The target is a TonB-dependent SusC/RagA subfamily outer membrane receptor from Pedobacter.

Target sequence: MKQLYFSFLIFAFAVPAFAQEADVVNKVPGVPKQITDPKTIRICVPSRAGIIANPPLWVVNDVLMNGDVVTNFIRPASIESIDVRKDASTTARYGTSGQNGVVIIKLKKDLQLWNLKELFKNFGIRNKNQDFPVFIDKKELVNRTDFFIVNDIVASVKVVTVNDMPSRKNKVIQVTLKPL

Starting minibinder: QPLPADSGSIPFDPDNPSESLRSFYRYFRRRLREAERAAPRASRRRRSRNFLESILDLLELFLEAAEAAEAAAR

Here is the predicted structure of the unmutated complex.
């Protein structure tokens, strides 16, 4: 059974509010959302990756990634293929990390997956400015070490001042994503 | 050829990501229902359901993004 009902964008809330018919009996209102740092990136729709007790391993162009990063920074238009594997030979390749299954995503040709340092380098952020807080659109990036993004979805990366007070403490790195 | 219950490789059409994602979602939703009906042991059933549920959660988010992009392009 292959029914797909979602759309992910700033304010892309309409589809799940209407359709919702999951006929799967799980369900649940009343399950507490995972407590998250307010600086965690949540764009429009809460990520459910942190609620899953036994998450699969996510592999994007041979890079191991966290599910929250995948859902926020890999857009459907960037994807060439998705493979979902739970067979023994595939999961054994990844050891214990693959024991709960592996989701393998290949990006379209010529797209690159950048970590934060590669993002800064490609947009000319000098090393002395790389320690400022990072915002992806309107949300602060909390976990910088697990961050990856597809290069094609980034519109700009700039050092900006967020308050009227002149101070290095008021500088941030603003990452702006392209519109969908 | 039948795929394992928790595995699937369905071609993704880059020019029509919403339809590709709908096809994936329907496939894994059917697998989840099959796993729920054939649940002889609790621990084995829980692990298969958790994997399939996480895949469906991802596909829901990707489909939402694809449909929003499609709507914005109109």
């Amino acid at each position: 059974m292959k029914q797909l009902y979602f759309s992910f964008l700033i304010f892309a809330f309409a589809v799940p509010a209407f359709a919702q018919e999951a006929d799967v009996v799980n369900k649940v209102p009343g399950v507490p959302k995972q407590i998250t740092d307010p600086k965690t990136i949540r764009i429009c729709v809460p990520s459910r990756a942190g609620i899953i007790a036994n998450p699969p391993l996510w592999v994007v162009n041979d890079v191991l990634m966290n599910g929250d990063v995948v859902t926020n920074f890999i857009r459907p238009a960037s994807i060439e293929s998705i493979d979902v594997r739970k067979d023994a030979s595939t999961t054994a390749r990844y050891g214990t990390s693959g024991q709960n299954g592996v989701v393998i995503i290949k990006l379209k040709k010529d797209l690159q997956l950048w970590n934060l340092k590669e993002l800064f380098k490609n947009f000319g952020i000098r090393n002395k400015n790389q320690d400022f807080p990072v915002f992806i659109d309107k949300k602060e990036l909390v976990n910088r070490t697990d961050f990856f993004i597809v290069n094609d979805i980034v519109a700009s990366v700039k050092v900006v001042t967020v308050n009227d007070m002149p101070s290095r403490k008021n500088k941030v790195i603003q990452v702006t994503l392209k519109p969908l | 050829q039948p795929l394992p219950a928790d595995s699937g490789s369905i071609p993704f059409d880059p020019d029509n990501p919403s339809e590709s994602l709908r096809s994936f979602y329907r496939y894994f939703r059917r697998r989840l229902r099959e796993a729920e009906r054939a649940a002889p042991r609790a621990s084995r059933r829980r692990r298969s359901r958790n994997f399939l549920e996480s895949i469906l959660d991802l596909l829901e988010l990707f489909l939402e993004a694809a449909e929003a992009a499609e709507a914005a392009a109109r």

Every structure and binding outcome here is computed rather than measured.

## Round 1: L21W

L21, in the binder's first helix, rests against target P76. Is L21W predicted to at least match the starting design?

No, it falls short. The model cannot place this variant reliably, perhaps because tryptophan is too bulky for the space beside P76.

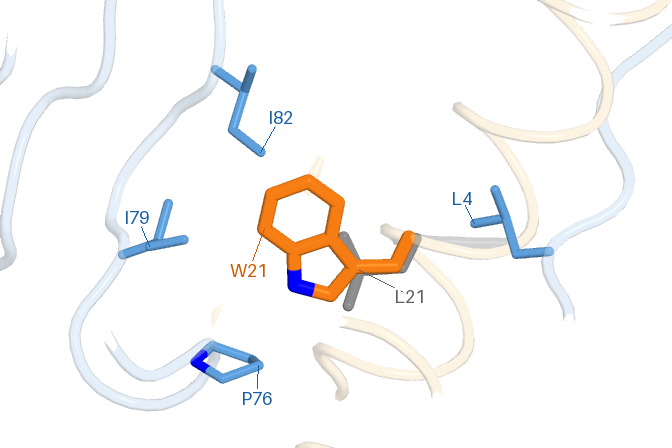
L21W overlaid on the earlier pose near target P76, I79 and I82, with the old side chain gray, the new one orange and target residues blue. Throughout, dashed lines are the polar contacts of just the one model drawn; the text follows the consensus of the predictions, so the two can differ.

## Round 2: L61I

L61, in the binder's second helix, touches target T71. Would dropping L61I mean missing a better binder?

Yes, it is predicted to bind better and becomes the running best. Isoleucine still touches T71 while the binder repositions, so its branching may simply fit better.

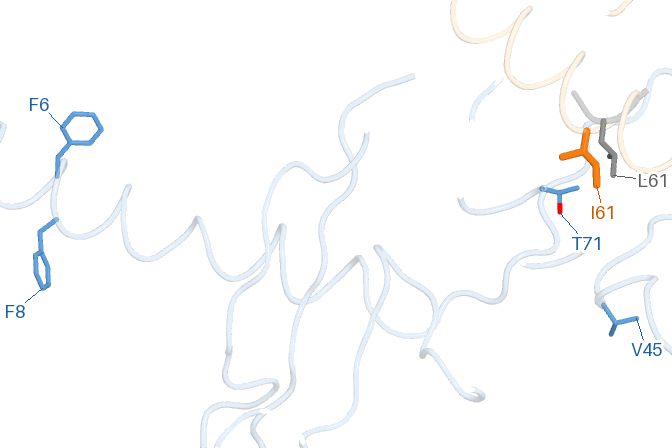
L61I near target V45 and T71.

## Round 3: E53R

E53, in the binder's second helix, has no lasting target contact. How does E53R affect predicted binding?

It is essentially unchanged, and the replacement is set aside. Arginine finds no partner either, which probably makes the charge reversal harmless. The binder moves, and its P14 leaves target E80.

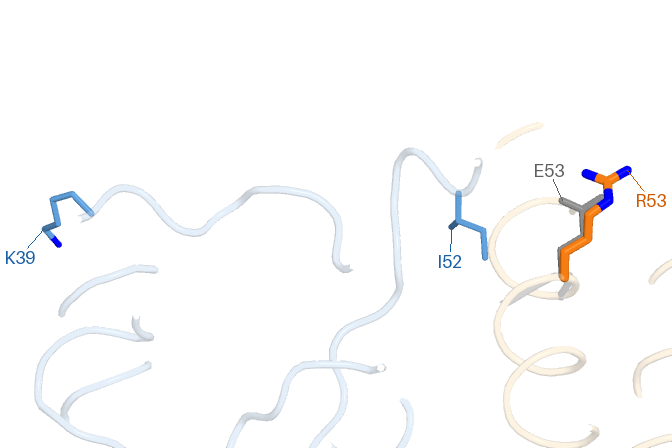
E53R near target K39 and I52.

## Round 4: A5G

The binder's loop residue A5 also lacks a regular partner. Would you keep A5G or drop it?

Either way, predicted binding holds level, so the running best stands. Glycine stays clear too, suggesting the methyl group contributes little. Binder P14 again loses target E80 as the complex adjusts.

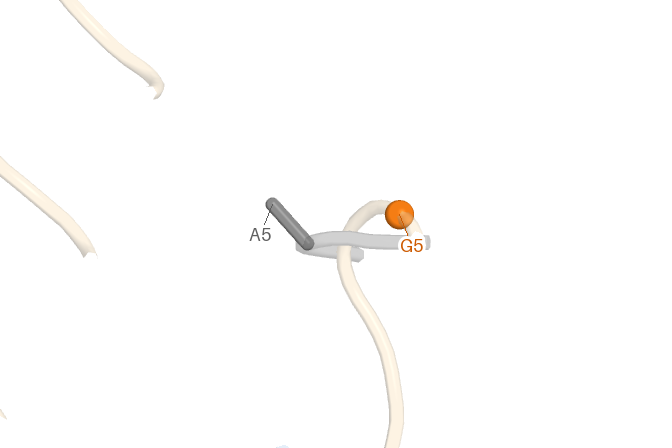
A5G, with no target residue close enough to draw.

## Round 5: F12L/E53R/L58G

The binder's loop residue F12 lies along target I79, E80, S81 and I82. In its second helix, E53 is unpartnered and L58 meets target W58 and T71. Does F12L/E53R/L58G at least equal the running best?

Yes, it surpasses it in the prediction, and all three replacements carry forward. L12 touches target P76, I79 and I82 and forms a backbone hydrogen bond with E80. R53 stays free, and G58 only grazes W58.

The binder resettles: I10 pairs its backbone with target I82, S9 meets D83 and F24 reaches V84, while P14 and P17 lose contacts. Fuller strand pairing may explain the gain, though this round cannot credit any single replacement.

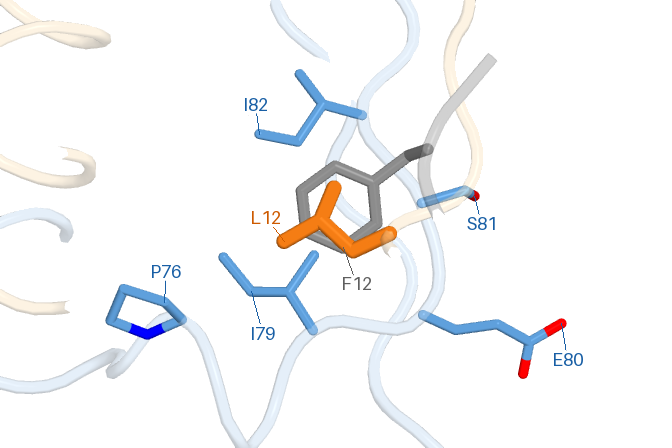
F12L beside target P76 and I79 through I82.

## Round 6: S9V/N50M/I55W

Binder strand residue S9 touches target D83. In the second helix, N50 is unpartnered and I55 meets target V84. Would skipping S9V/N50M/I55W cost us a better binder?

No, predicted binding declines sharply. No trustworthy complex emerges. Tryptophan may crowd V84, but the other replacements could share the blame.

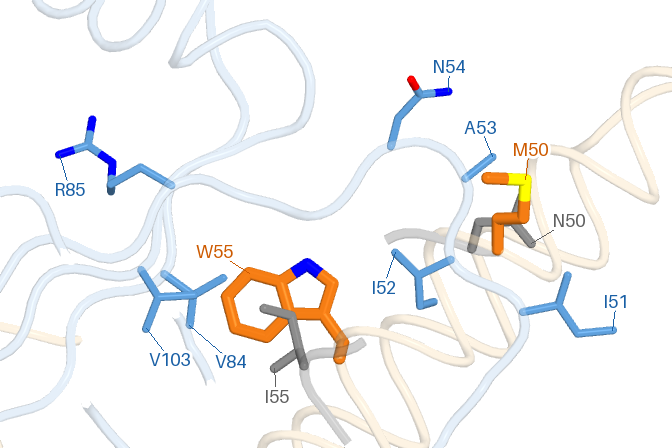
I55W and N50M overlaid on the earlier pose near target I52, V84 and V103.

## Round 7: G8Y/P14M/G58P

Binder strand residue G8 pairs its backbone with target V84, loop residue P14 skims K108, and helical G58 grazes W58. What does G8Y/P14M/G58P do to predicted binding?

It is severely impaired. Yet Y8 keeps the backbone bond, and M14 and P58 sit more fully against K108 and W58. The contacts do not explain the loss, although proline could disrupt the helix.

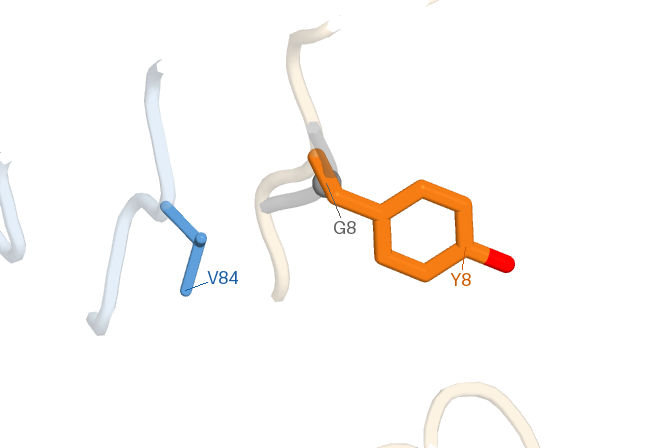
G8Y beside target V84.

## Round 8: L12F

Binder L12 touches target P76, I79 and I82 and hydrogen-bonds to E80. Is L12F, restoring the original residue, one to keep or drop?

Drop it, as predicted binding suffers. Phenylalanine retains I79 and I82 but loses P76 and the E80 bond, while contacts along the binder's second helix rearrange. Leucine probably lets the backbone settle better against the target's strand.

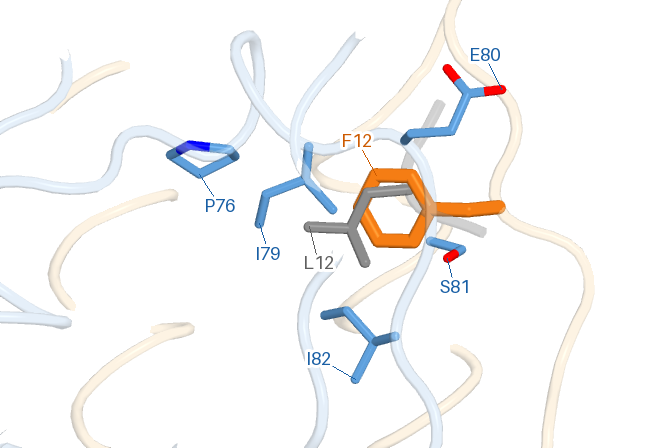
L12F near target P76, I79, E80 and I82, with the old binder overlaid on the new pose.

## Round 9: L12M/I61F

Binder L12 sits by target P76, I79, E80 and I82, and I61 by T71. Can L12M/I61F hold its own against the running best?

No, the prediction falls short. M12 touches I79 and E80 and keeps the backbone bond, but loses P76 and I82. F61 still meets T71. Branched aliphatic side chains may fit better, though the two effects cannot be separated.

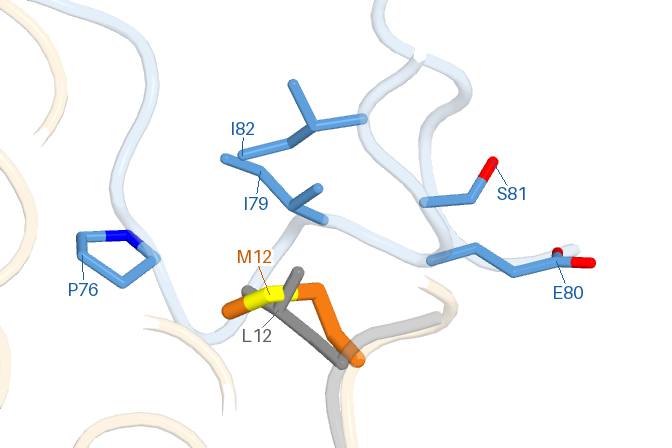
L12M near target I79, E80 and I82, with the old binder overlaid on the new pose.

## Round 10: A65Q

A65, in the binder's second helix, touches target P76. Would leaving out A65Q mean overlooking a better binder?

Yes, it is predicted to bind far better and becomes the running best. Glutamine keeps P76, reaches L180 and hydrogen-bonds to the backbone of T71, while binder S54 slips off target I52. The longer side chain likely bridges space that alanine leaves empty.

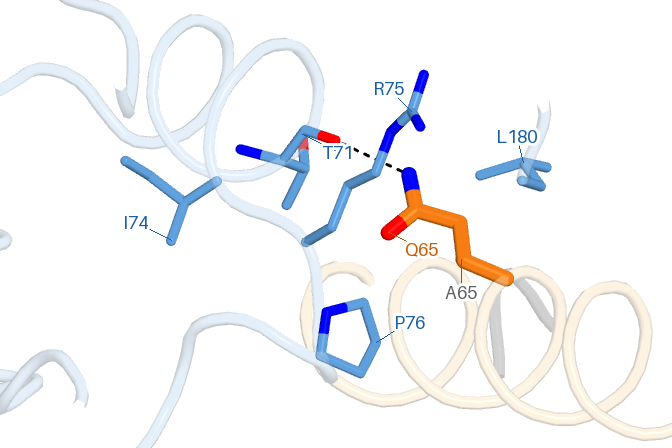
A65Q among target T71, P76 and L180.

## Round 11: A72R

A72, near the end of the binder's second helix, brushes target L180. What is the predicted effect of A72R?

Binding stays about the same, so alanine remains. Arginine meets target P179 as the binder shifts, but this peripheral contact seems to add little.

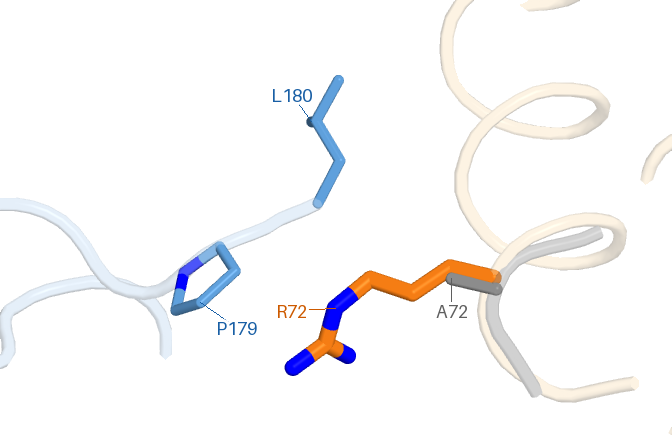
A72R beside target P179 and L180.

## Round 12: D6L

The binder's loop residue D6 now only skims target V84 and K86. Should D6L stay or go?

Predicted binding hardly moves, so the running best stands. In an adjusted complex leucine leans on K86, suggesting that a negative charge is dispensable here.

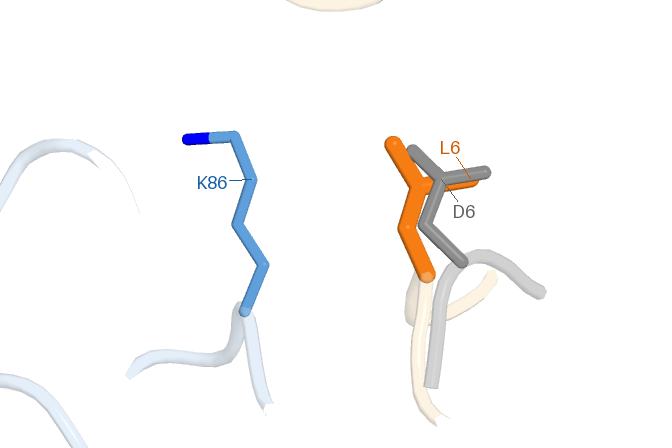
D6L beside target K86, with the old binder overlaid on the new pose.

## Round 13: P11T/N50A

Binder strand residue P11 lightly touches target E80 and S81, while helical N50 has no partner. Is P11T/N50A at least as good as the running best?

Yes, it is predicted to surpass it, and both replacements carry forward. Neither gains a contact, and binder L12 loses target P76 as the complex resettles. The explanation may be internal, since threonine suits strands and alanine suits helices.

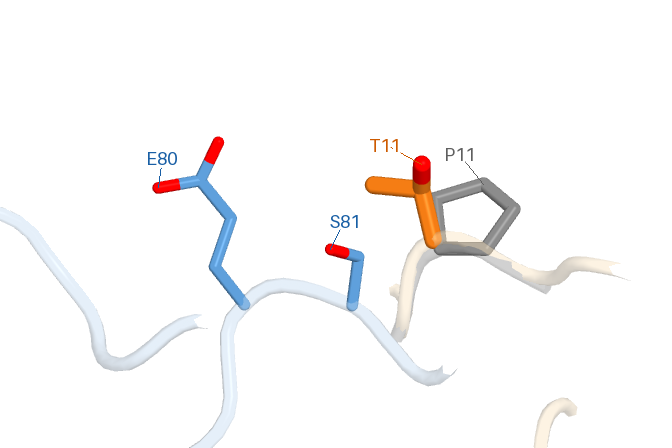
P11T beside target E80 and S81.

## Round 14: L12K/A66V/A72V

Binder L12 touches target I79 and I82 and bonds to E80. In the second helix, A66 meets target P76 and A72 brushes L180. Would discarding L12K/A66V/A72V forfeit a better binder?

No, predicted binding drops steeply, with no dependable placement. Lysine may bring charge into a hydrophobic patch, and the valines may crowd the target or weaken the helix. None is tested alone.

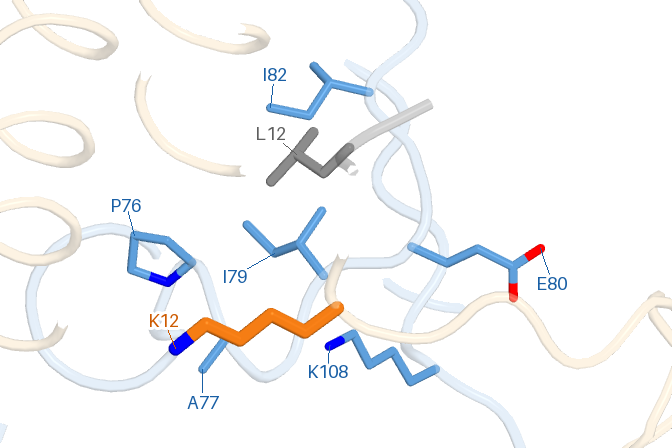
L12K overlaid on the earlier pose near target I79, E80 and I82.

## Round 15: D6E/Q65L

Binder D6 rests on target K86, while Q65 touches P76 and L180 and hydrogen-bonds to T71. How does D6E/Q65L fare?

Predicted binding is about unchanged, and neither replacement is adopted. E6 forms a salt bridge with K86. L65 keeps P76 and L180 without the hydrogen bond. Reach may matter most at position 65, unless the salt bridge masks a loss.

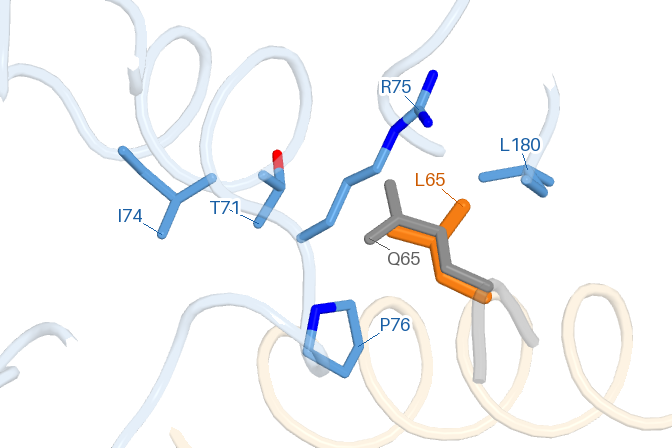
Q65L among target T71, P76 and L180.

## Round 16: I10V/S48D/A72R

Binder strand residue I10 pairs its backbone with target I82. In the second helix, S48 is unpartnered and A72 brushes target L180. Would you keep I10V/S48D/A72R or drop it?

Either way, predicted binding is similar, so the running best stands. V10 keeps the pairing and adds side-chain contact with I82, D48 forms a salt bridge with K86, and R72 touches P179 and hydrogen-bonds to L180's backbone. Binder L12 regains target P76. The new polar contacts may be too exposed to help.

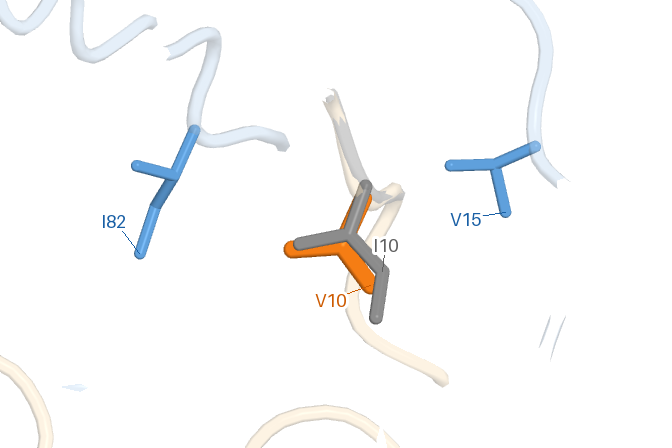
I10V near target V15 and I82, with the old binder overlaid on the new pose.

## What this target wants

The best design overall comes from round 13 and carries P11T/F12L/N50A/E53R/L58G/L61I/A65Q. Its interface is modelled confidently, and it is predicted to bind far better than the start.

Final sequence: QPLPADSGSITLDPDNPSESLRSFYRYFRRRLREAERAAPRASRRRRSRAFLRSILDGLEIFLEQAEAAEAAAR

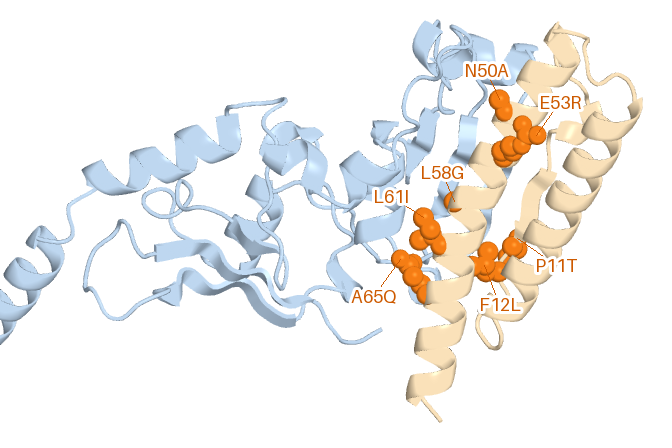
The final complex, with the target pale blue, the binder pale orange and changed side chains as orange spheres.

The predictions favor a binder whose backbone pairs with the target's strand, with positions 8, 10 and 12 bonding to V84, I82 and E80. Hydrophobic side chains cover the neighboring surface: binder F24, F28, F51 and I55 gather around target V84, while L21 and F62 meet P76. Leucine is preferred at binder position 12, isoleucine at 61, and a side chain longer than alanine at 65, where glutamine spans target T71, P76 and L180.

The predictions argue against tryptophan at binder position 21 and phenylalanine at 12. Lysine at 12, tryptophan at 55 and proline at 58 are suspect, though seen only in combinations. Extra contacts with target K86 or P179 bring no clear predicted gain.